Biochemist: The target is a Rieske domain-containing protein: MSEEGFERVASLSELEDDTPLRVELDGVPVSVVRTEGEVFAINDICSHANVSLSEGDVEDCTIECWLHGSRFDLRTGKPSGLPATRPVPVYPVKIEGDDVLVSVTQES

The starting minibinder is: GYREVLREMARQNPRFRRLLRWLRRNDRELFREMVRRFGRAFRKFAEEGRYEPSEIARLIRIIAKFLEKDRRVREFLAQ

A model of the two together, with the target as the first chain:
């Protein structure tokens, strides 16, 4: 059992910069994003619409929903502008060697 | 399915149509990867049957950015 509900979701070396990876952890869809030397984990469902954020654009440490163009800060999950007004949950990430670990039982 | 969505995207964007044609003939693996990666978006459009131009344009831009990571794609688009 991983520490504090952390589960391995990917190899760090396999994460392509600015290309989100969608995974499911205990039924929770998560978008894992490596960008600008950091790795983030955000709930995969846009708060404005039922659309996968993993199919969106990553730029300036934000992720864009392709449907209506809402962007969310990868650090906090807060929308950076309309039309979204509600945040998307973000999750803690740990890097252990080449292992990327995420916990969906804790929000970061 | 996804074929109907790609056909509509190609109709709305002639440069994207050129890219899709090239991919099918020259890099079927990358074409299949694109379909898998954006499969939820394609399914949503196909199920709703409504192809709002601003949404299509945004998705095309994102797909193109993904595909342009491949050098051969970049070279093709530069022609």
């Amino acid at each position: 059992m991983s520490e504090e509900g952390f589960e391995r979701v990917a190899s760090l070396s396999e994460l392509e910069d600015d290309t989100p990876l969608r995974v499911e952890l205990d039924g929770v869809p998560v978008s894992v994003v490596r960008t600008e030397g950091e790795v983030f984990a955000i709930n995969d469902i846009c708060s404005h619409a039922n659309v996968s954020l993993s199919e969106g654009d990553v730029e300036d440490c934000t992720i864009e929903c392709w449907l209506h163009g809402s962007r969310f800060d990868l650090r906090t999950g807060k929308p950076s502008g309309l039309p979204a007004t509600r945040p998307v949950p973000v999750y803690p990430v740990k890097i252990e060697g080449d292992d990327v670990l995420v916990s969906v039982t804790q929000e970061s | 399915g996804y074929r109907e969505v790609l056909r509509e995207m190609a109709r709305q964007n002639p440069r994207f149509r050129r890219l899709l044609r090239w991919l099918r003939r020259n890099d079927r693996e990358l074409f299949r990867e694109m379909v898998r990666r954006f499969g939820r978006a394609f399914r949503k459009f196909a199920e709703e049957g409504r192809y709002e131009p601003s949404e299509i344009a945004r998705l095309i831009r994102i797909i193109a950015k993904f595909l342009e990571k491949d050098r051969r794609v970049r070279e093709f688009l530069a022609q």

Where do they meet?

Structural biologist: These structures and outcomes are all computed predictions, with no binding measurements behind them. Binder helices 3 and 4 gather around target Trp66 and Leu67. Beside this hydrophobic patch, the target offers acidic Glu55, Asp57 and Glu64, and a loop running from Glu16 to Pro20.

Biochemist: I'll compare each step with the parent, the best design so far. Binder Phe66, in helix 4, has no lasting target contact. Is Phe66Ser an improvement?

Structural biologist: Yes, a predicted improvement, and it becomes the parent. Serine makes no lasting contact either, and binder Gly39 loses its backbone hydrogen bond to target Glu55, so the contacts don't explain the gain.

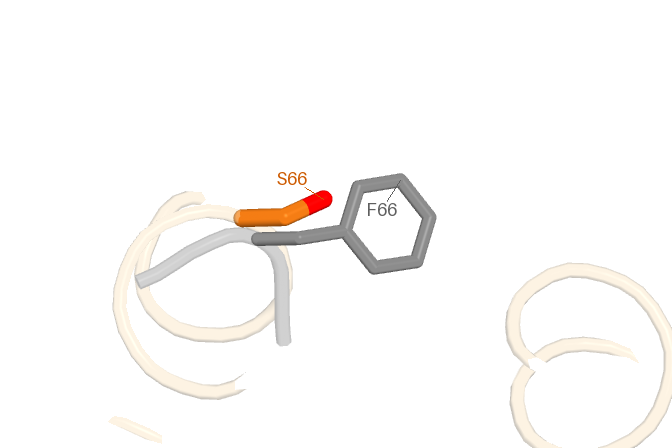
Phe66Ser, with the old side chain gray and the new one orange; target residues, otherwise blue, are too distant to appear. Dashes in these pictures mark polar contacts in a single prediction; the discussion ignores those that don't recur across predictions.

Biochemist: Binder Phe38 rests against target Glu55, and binder Ile62 against target Gly56, Asp57 and Trp66. Your call on Phe38Asp/Ile62Val: keep, cut or indifferent?

Structural biologist: Cut; predicted binding worsens sharply, with no reliable placement of the binder. Aspartate may repel target Glu55, while valine would fill less space.

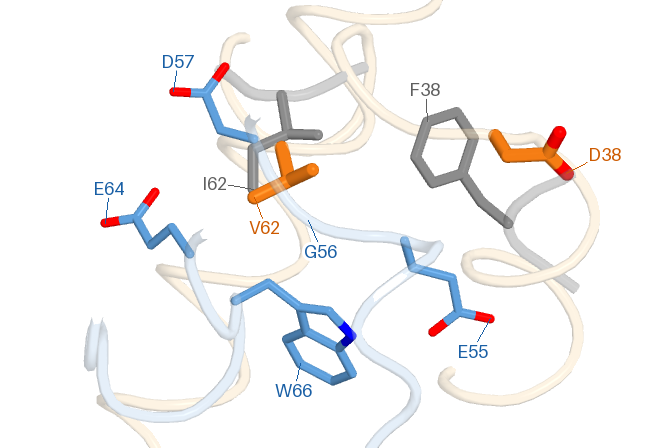
Phe38Asp/Ile62Val overlaid on the parent's pose, with target Glu55, Gly56, Asp57, Glu64 and Trp66.

Biochemist: Binder Ala41 touches target Trp66, and its backbone hydrogen-bonds to target Glu55, which binder Phe38 also meets. Would Phe38Leu/Ala41Ile compromise the hold?

Structural biologist: Yes, severely, according to the prediction. No convincing complex emerges. Branched isoleucine may crowd that close backbone approach, though either mutation could be responsible.

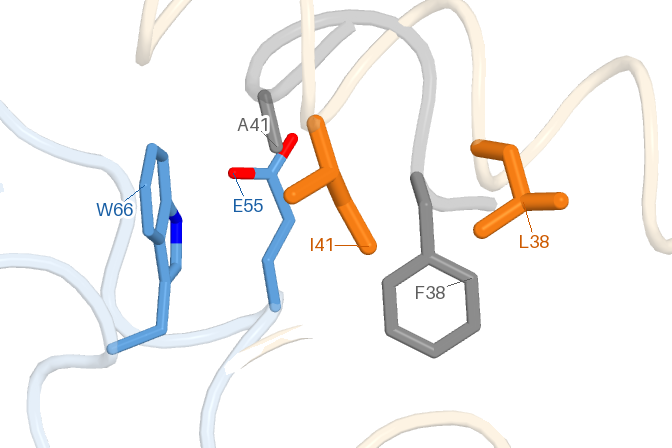
Phe38Leu/Ala41Ile overlaid on the parent's pose, beside target Glu55 and Trp66.

Biochemist: Binder Phe45, in helix 3, lies against target Trp66. Does Phe45Ile improve binding?

Structural biologist: No; predicted binding is about the same, so the parent stays. Isoleucine still meets the tryptophan, suggesting a ring is unnecessary. Elsewhere, binder Lys44 loses its packing with target Val51 and Leu67, as does binder Lys65 with target Asp57.

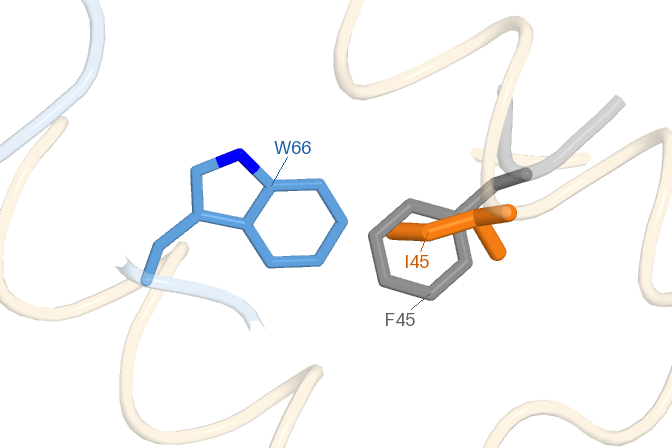
Phe45Ile beside target Trp66.

Biochemist: Binder Arg58 contacts target Glu64, Trp66, His68 and Gly69, and hydrogen-bonds to the backbone there. Binder Lys69 engages target Glu16, Asp17 and Thr19. Keep or cut Arg58Ala/Lys69Asn?

Structural biologist: Cut; modelled binding is far worse, and the docking becomes uncertain. Shortening both side chains probably sacrifices hydrogen bonds, along with positive charge suited to this acidic surface.

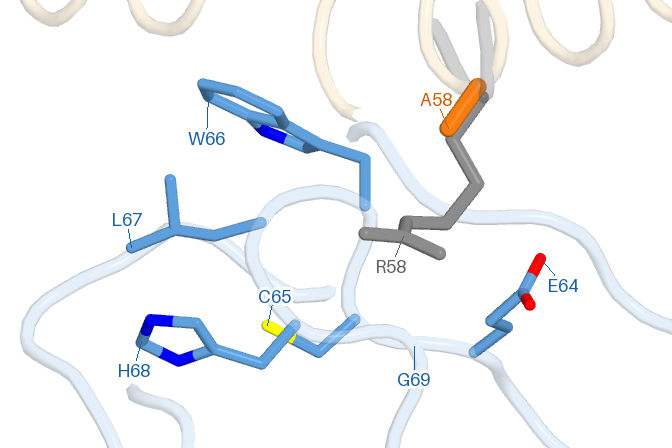
Arg58Ala overlaid on the parent's pose, with target Glu64 through Gly69.

Biochemist: Would Ile62Tyr alone, where helix 4 covers target Gly56, Asp57 and Trp66, loosen the hold?

Structural biologist: Yes, the predicted loss is large, leaving no trustworthy arrangement. Target glycine lets the helix come close, and tyrosine is probably too bulky for that space.

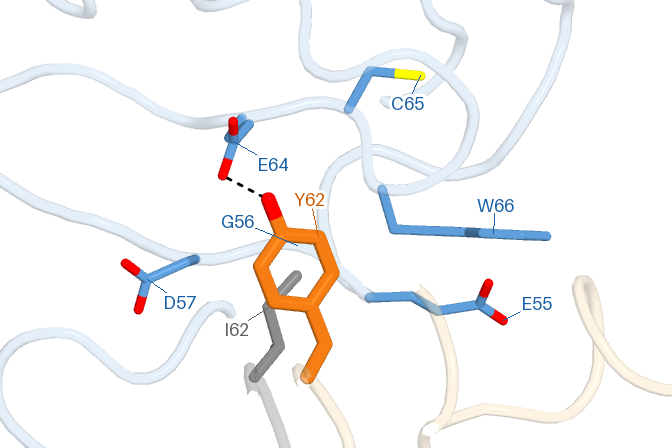
Ile62Tyr among target Glu55 through Asp57 and Glu64 through Trp66.

Biochemist: Binder Arg61 forms salt bridges with target Asp57 and Glu64, while binder Ala41 sits by target Glu55 and Trp66. Is Ala41Arg/Arg61His an improvement?

Structural biologist: No, a large predicted regression, without a dependable binding mode. Arginine may not fit where alanine does, and the shorter, mostly neutral histidine would struggle to replace those salt bridges.

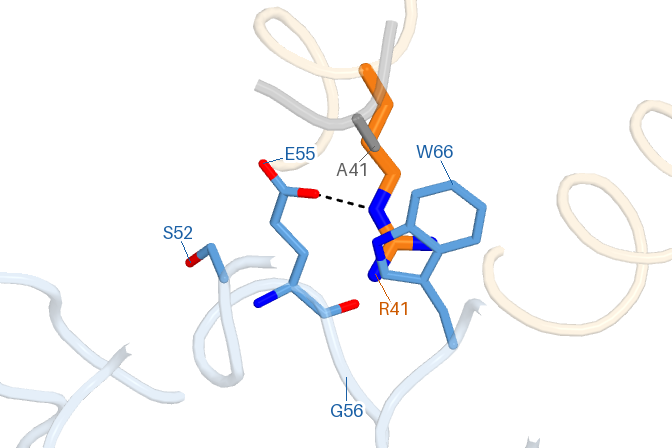
Ala41Arg with target Ser52, Glu55, Gly56 and Trp66.

Biochemist: Binder Lys65 pairs with target Asp57 and hydrogen-bonds to the target's Val58 backbone, next to the patch under binder Ile62. Your call on Ile62Val/Lys65Thr?

Structural biologist: Cut; computed binding falls steeply, and the binder's position is unresolved. Reduced packing and a lost charge pair could both contribute.

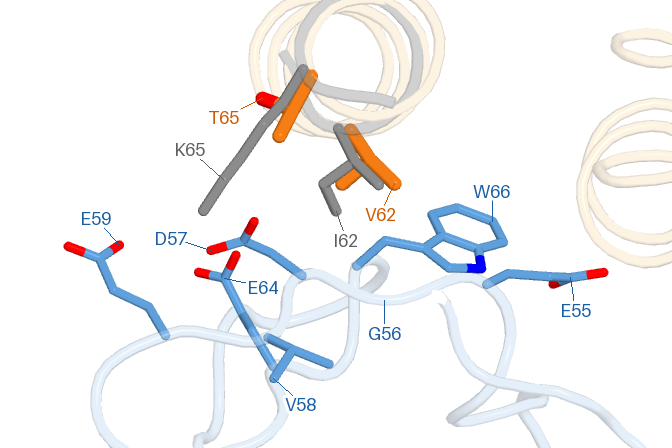
Ile62Val/Lys65Thr overlaid on the parent's pose, with target Glu55 through Glu59, Glu64 and Trp66.

Biochemist: Binder Arg40 presses against target Arg22 while its backbone bonds to target Glu55. The binder's own Glu55 touches target Leu67. Would Arg40Gly/Glu55Ile compromise the hold?

Structural biologist: Unlikely; the hold is predicted to tighten, making this the parent. Glycine keeps the backbone bond, and isoleucine meets target Trp66 and Leu67. Binder Lys69 gains a hydrogen bond to the target's Asp18 backbone, though binder Arg61 loses its bridge to target Asp57. Relieved charge repulsion, better hydrophobic coverage or both may explain the gain.

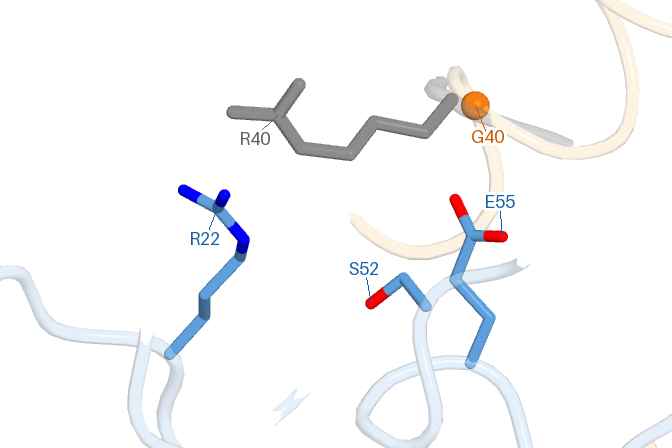
Arg40Gly with target Arg22, Ser52 and Glu55.

Biochemist: Binder Phe45 still leans on target Trp66. Is Phe45Ile an improvement in this parent?

Structural biologist: Yes, predicted binding improves, and it carries forward. Isoleucine retains the tryptophan contact, and binder Lys44 gains a hydrogen bond to the target's Asn50 backbone. Since the same mutation is neutral in the earlier parent, context seems to matter; perhaps it fits better alongside binder Ile55.

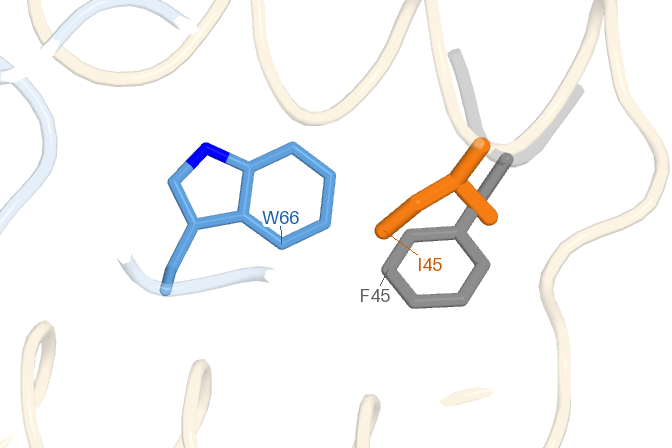
Phe45Ile next to target Trp66.

Biochemist: Binder Ile55 now covers target Trp66 and Leu67, and binder Phe38 still meets target Glu55. Keep or cut Phe38Thr/Ile55Ala?

Structural biologist: Cut; expected binding is much weaker, with no well-defined complex. Both replacements are smaller and probably leave gaps in the packing.

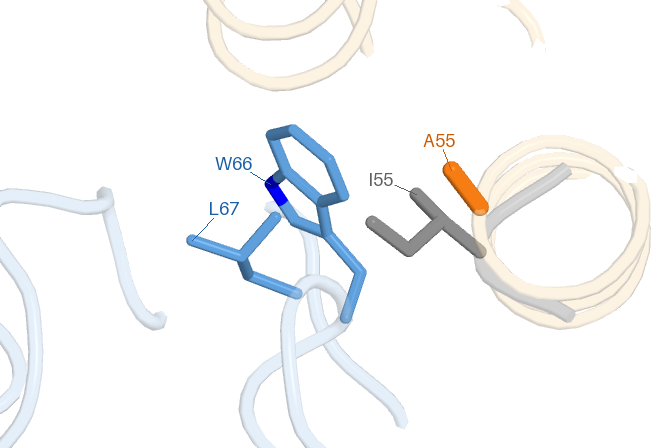
Ile55Ala overlaid on the parent's pose, beside target Trp66 and Leu67.

Biochemist: Neither Glu33 nor Ser66 of the binder consistently reaches the target. Would Glu33Arg/Ser66Trp weaken the hold?

Structural biologist: Unlikely; the modelled hold tightens, and both join the parent. Binder Arg33 forms a salt bridge with target Glu16, while the new tryptophan touches and hydrogen-bonds to target Thr19. Engaging this loop apparently outweighs binder Arg58 losing its bond to the target's Trp66 backbone, but neither mutation can take sole credit.

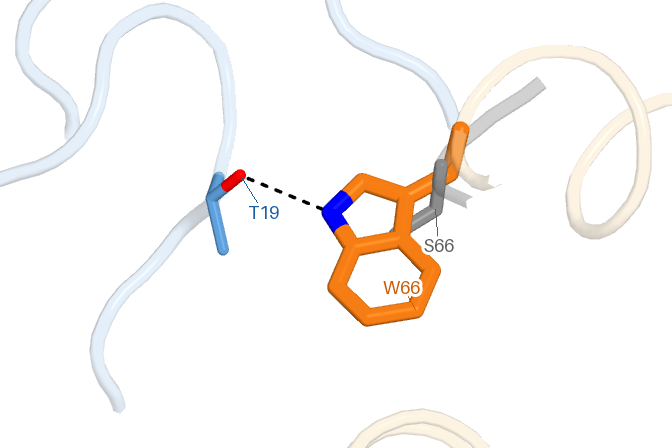
Ser66Trp beside target Thr19.

Biochemist: Binder Arg58 lies along the target's Trp66 loop, with a salt bridge to Glu64 and a hydrogen bond to the Leu67 backbone. Binder Phe38 remains against target Glu55. Does Phe38Leu/Arg58Tyr improve binding?

Structural biologist: No, a large regression is predicted. Leucine still meets target Glu55, and tyrosine touches target Trp66 and hydrogen-bonds to target Glu64. However, arginine's salt bridge and backbone bond disappear, as does binder Lys44's bond to target Asn50. Those losses are a plausible cause.

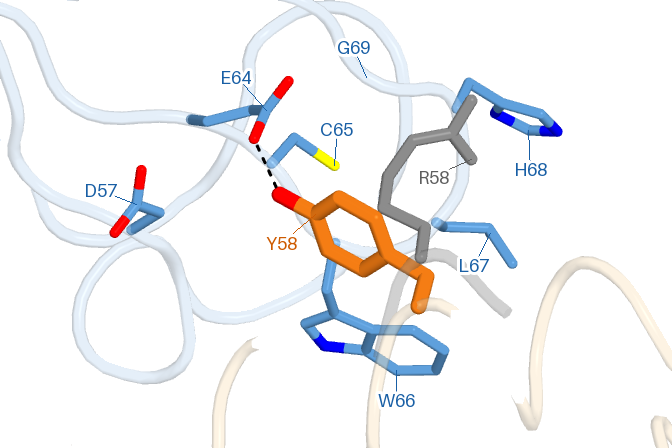
Arg58Tyr with target Asp57 and Glu64 through Gly69.

Biochemist: Binder Arg3, in helix 1, and Ser54, in helix 4, lack persistent target contacts. Your call on Arg3Glu/Ser54Pro?

Structural biologist: Indifferent; predicted binding is flat, and the parent stays. Neither replacement engages the target, which probably explains the tolerance.

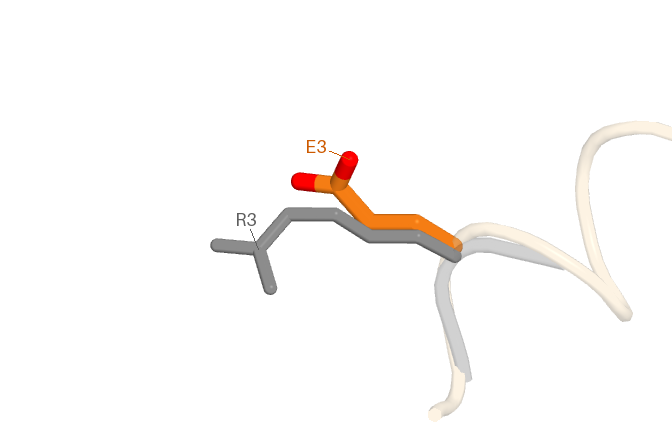
Arg3Glu, with no target residue near enough to draw.

Biochemist: Binder Arg50, in a loop, grazes target Leu67 and His68, and binder Trp66 contacts target Thr19. Would Arg50Leu/Trp66Glu compromise the hold?

Structural biologist: Unlikely; the computed hold stays about the same, and neither is adopted. Leucine only brushes target Trp66 and Leu67. Glutamate preserves the packing and hydrogen bond with target Thr19 but approaches the like-charged target Glu16. Bonds regained from binder Arg58 and Lys65 to the target backbone may offset that repulsion.

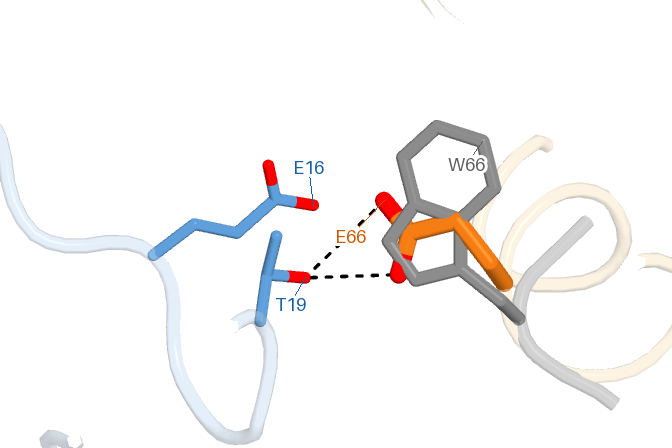
Trp66Glu with target Glu16 and Thr19.

Biochemist: Arg50Val/Arg58Tyr changes that same glancing loop residue and the binder arginine paired with target Glu64. Keep or cut?

Structural biologist: Cut; predicted binding worsens greatly. Valine skims target Leu67, while tyrosine meets target Trp66 and Gly69 and hydrogen-bonds to target Glu64. Both Tyr58 variants lack arginine's salt bridge and backbone bond, which points to position 58, although it never changes alone.

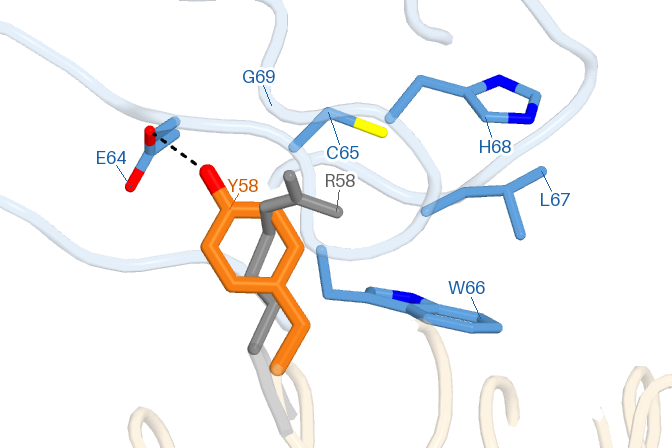
Arg58Tyr with target Glu64 through Gly69.

Biochemist: Binder Met9, in helix 1, and Ala64, in helix 4, make no sustained target contact. Is Met9Leu/Ala64Met an improvement?

Structural biologist: No; modelled binding is neither better nor worse, so the parent stands. Both remain off the interface. Binder Arg61 no longer sits near the like-charged target Arg71, without evident benefit.

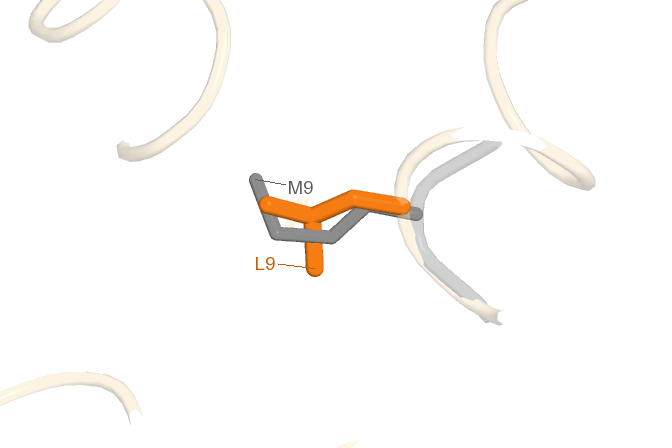
Met9Leu, with no target residue close enough to show.

Biochemist: Which design ranks best overall?

Structural biologist: The one carrying Glu33Arg/Arg40Gly/Phe45Ile/Glu55Ile/Phe66Trp relative to the start. It is predicted to bind far better, with a confidently modelled interface: GYREVLREMARQNPRFRRLLRWLRRNDRELFRRMVRRFGGAFRKIAEEGRYEPSIIARLIRIIAKWLEKDRRVREFLAQ

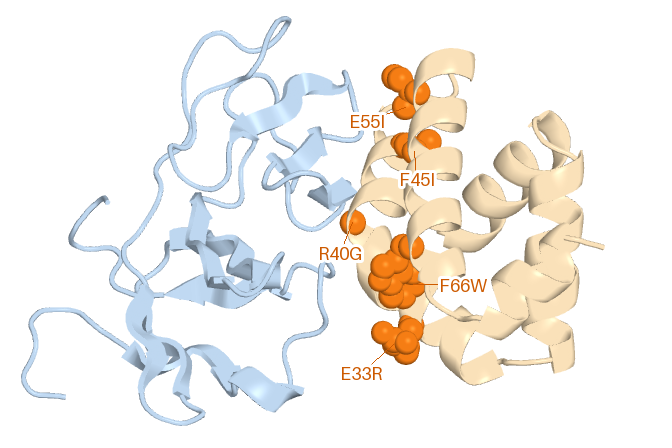
The final complex, with the target pale blue, the binder pale orange and side chains that differ from the start as orange spheres.

Biochemist: So what does this target want from a binder?

Structural biologist: The predictions favor hydrophobic side chains around target Trp66: a small Ala41 with Ile45, Ile55, Leu59 and Ile62 on the binder, plus Phe38 against target Glu55. Around these, they favor long, positive side chains, with binder Arg58 and Arg61 at target Glu64, binder Lys65 at target Asp57 and Glu59, and binder Arg33 at target Glu16. Binder Lys44 and Lys69 add bonds to the target backbone, and binder position 66 can reach target Thr19 with either tryptophan or glutamate.

They disfavor tyrosine at binder position 62. Paired mutations also suggest avoiding bulk at binder position 41, positive charge facing target Arg22, smaller residues at binder positions 38, 55 and 62, and loss of the basic side chains on helix 4, especially Arg58.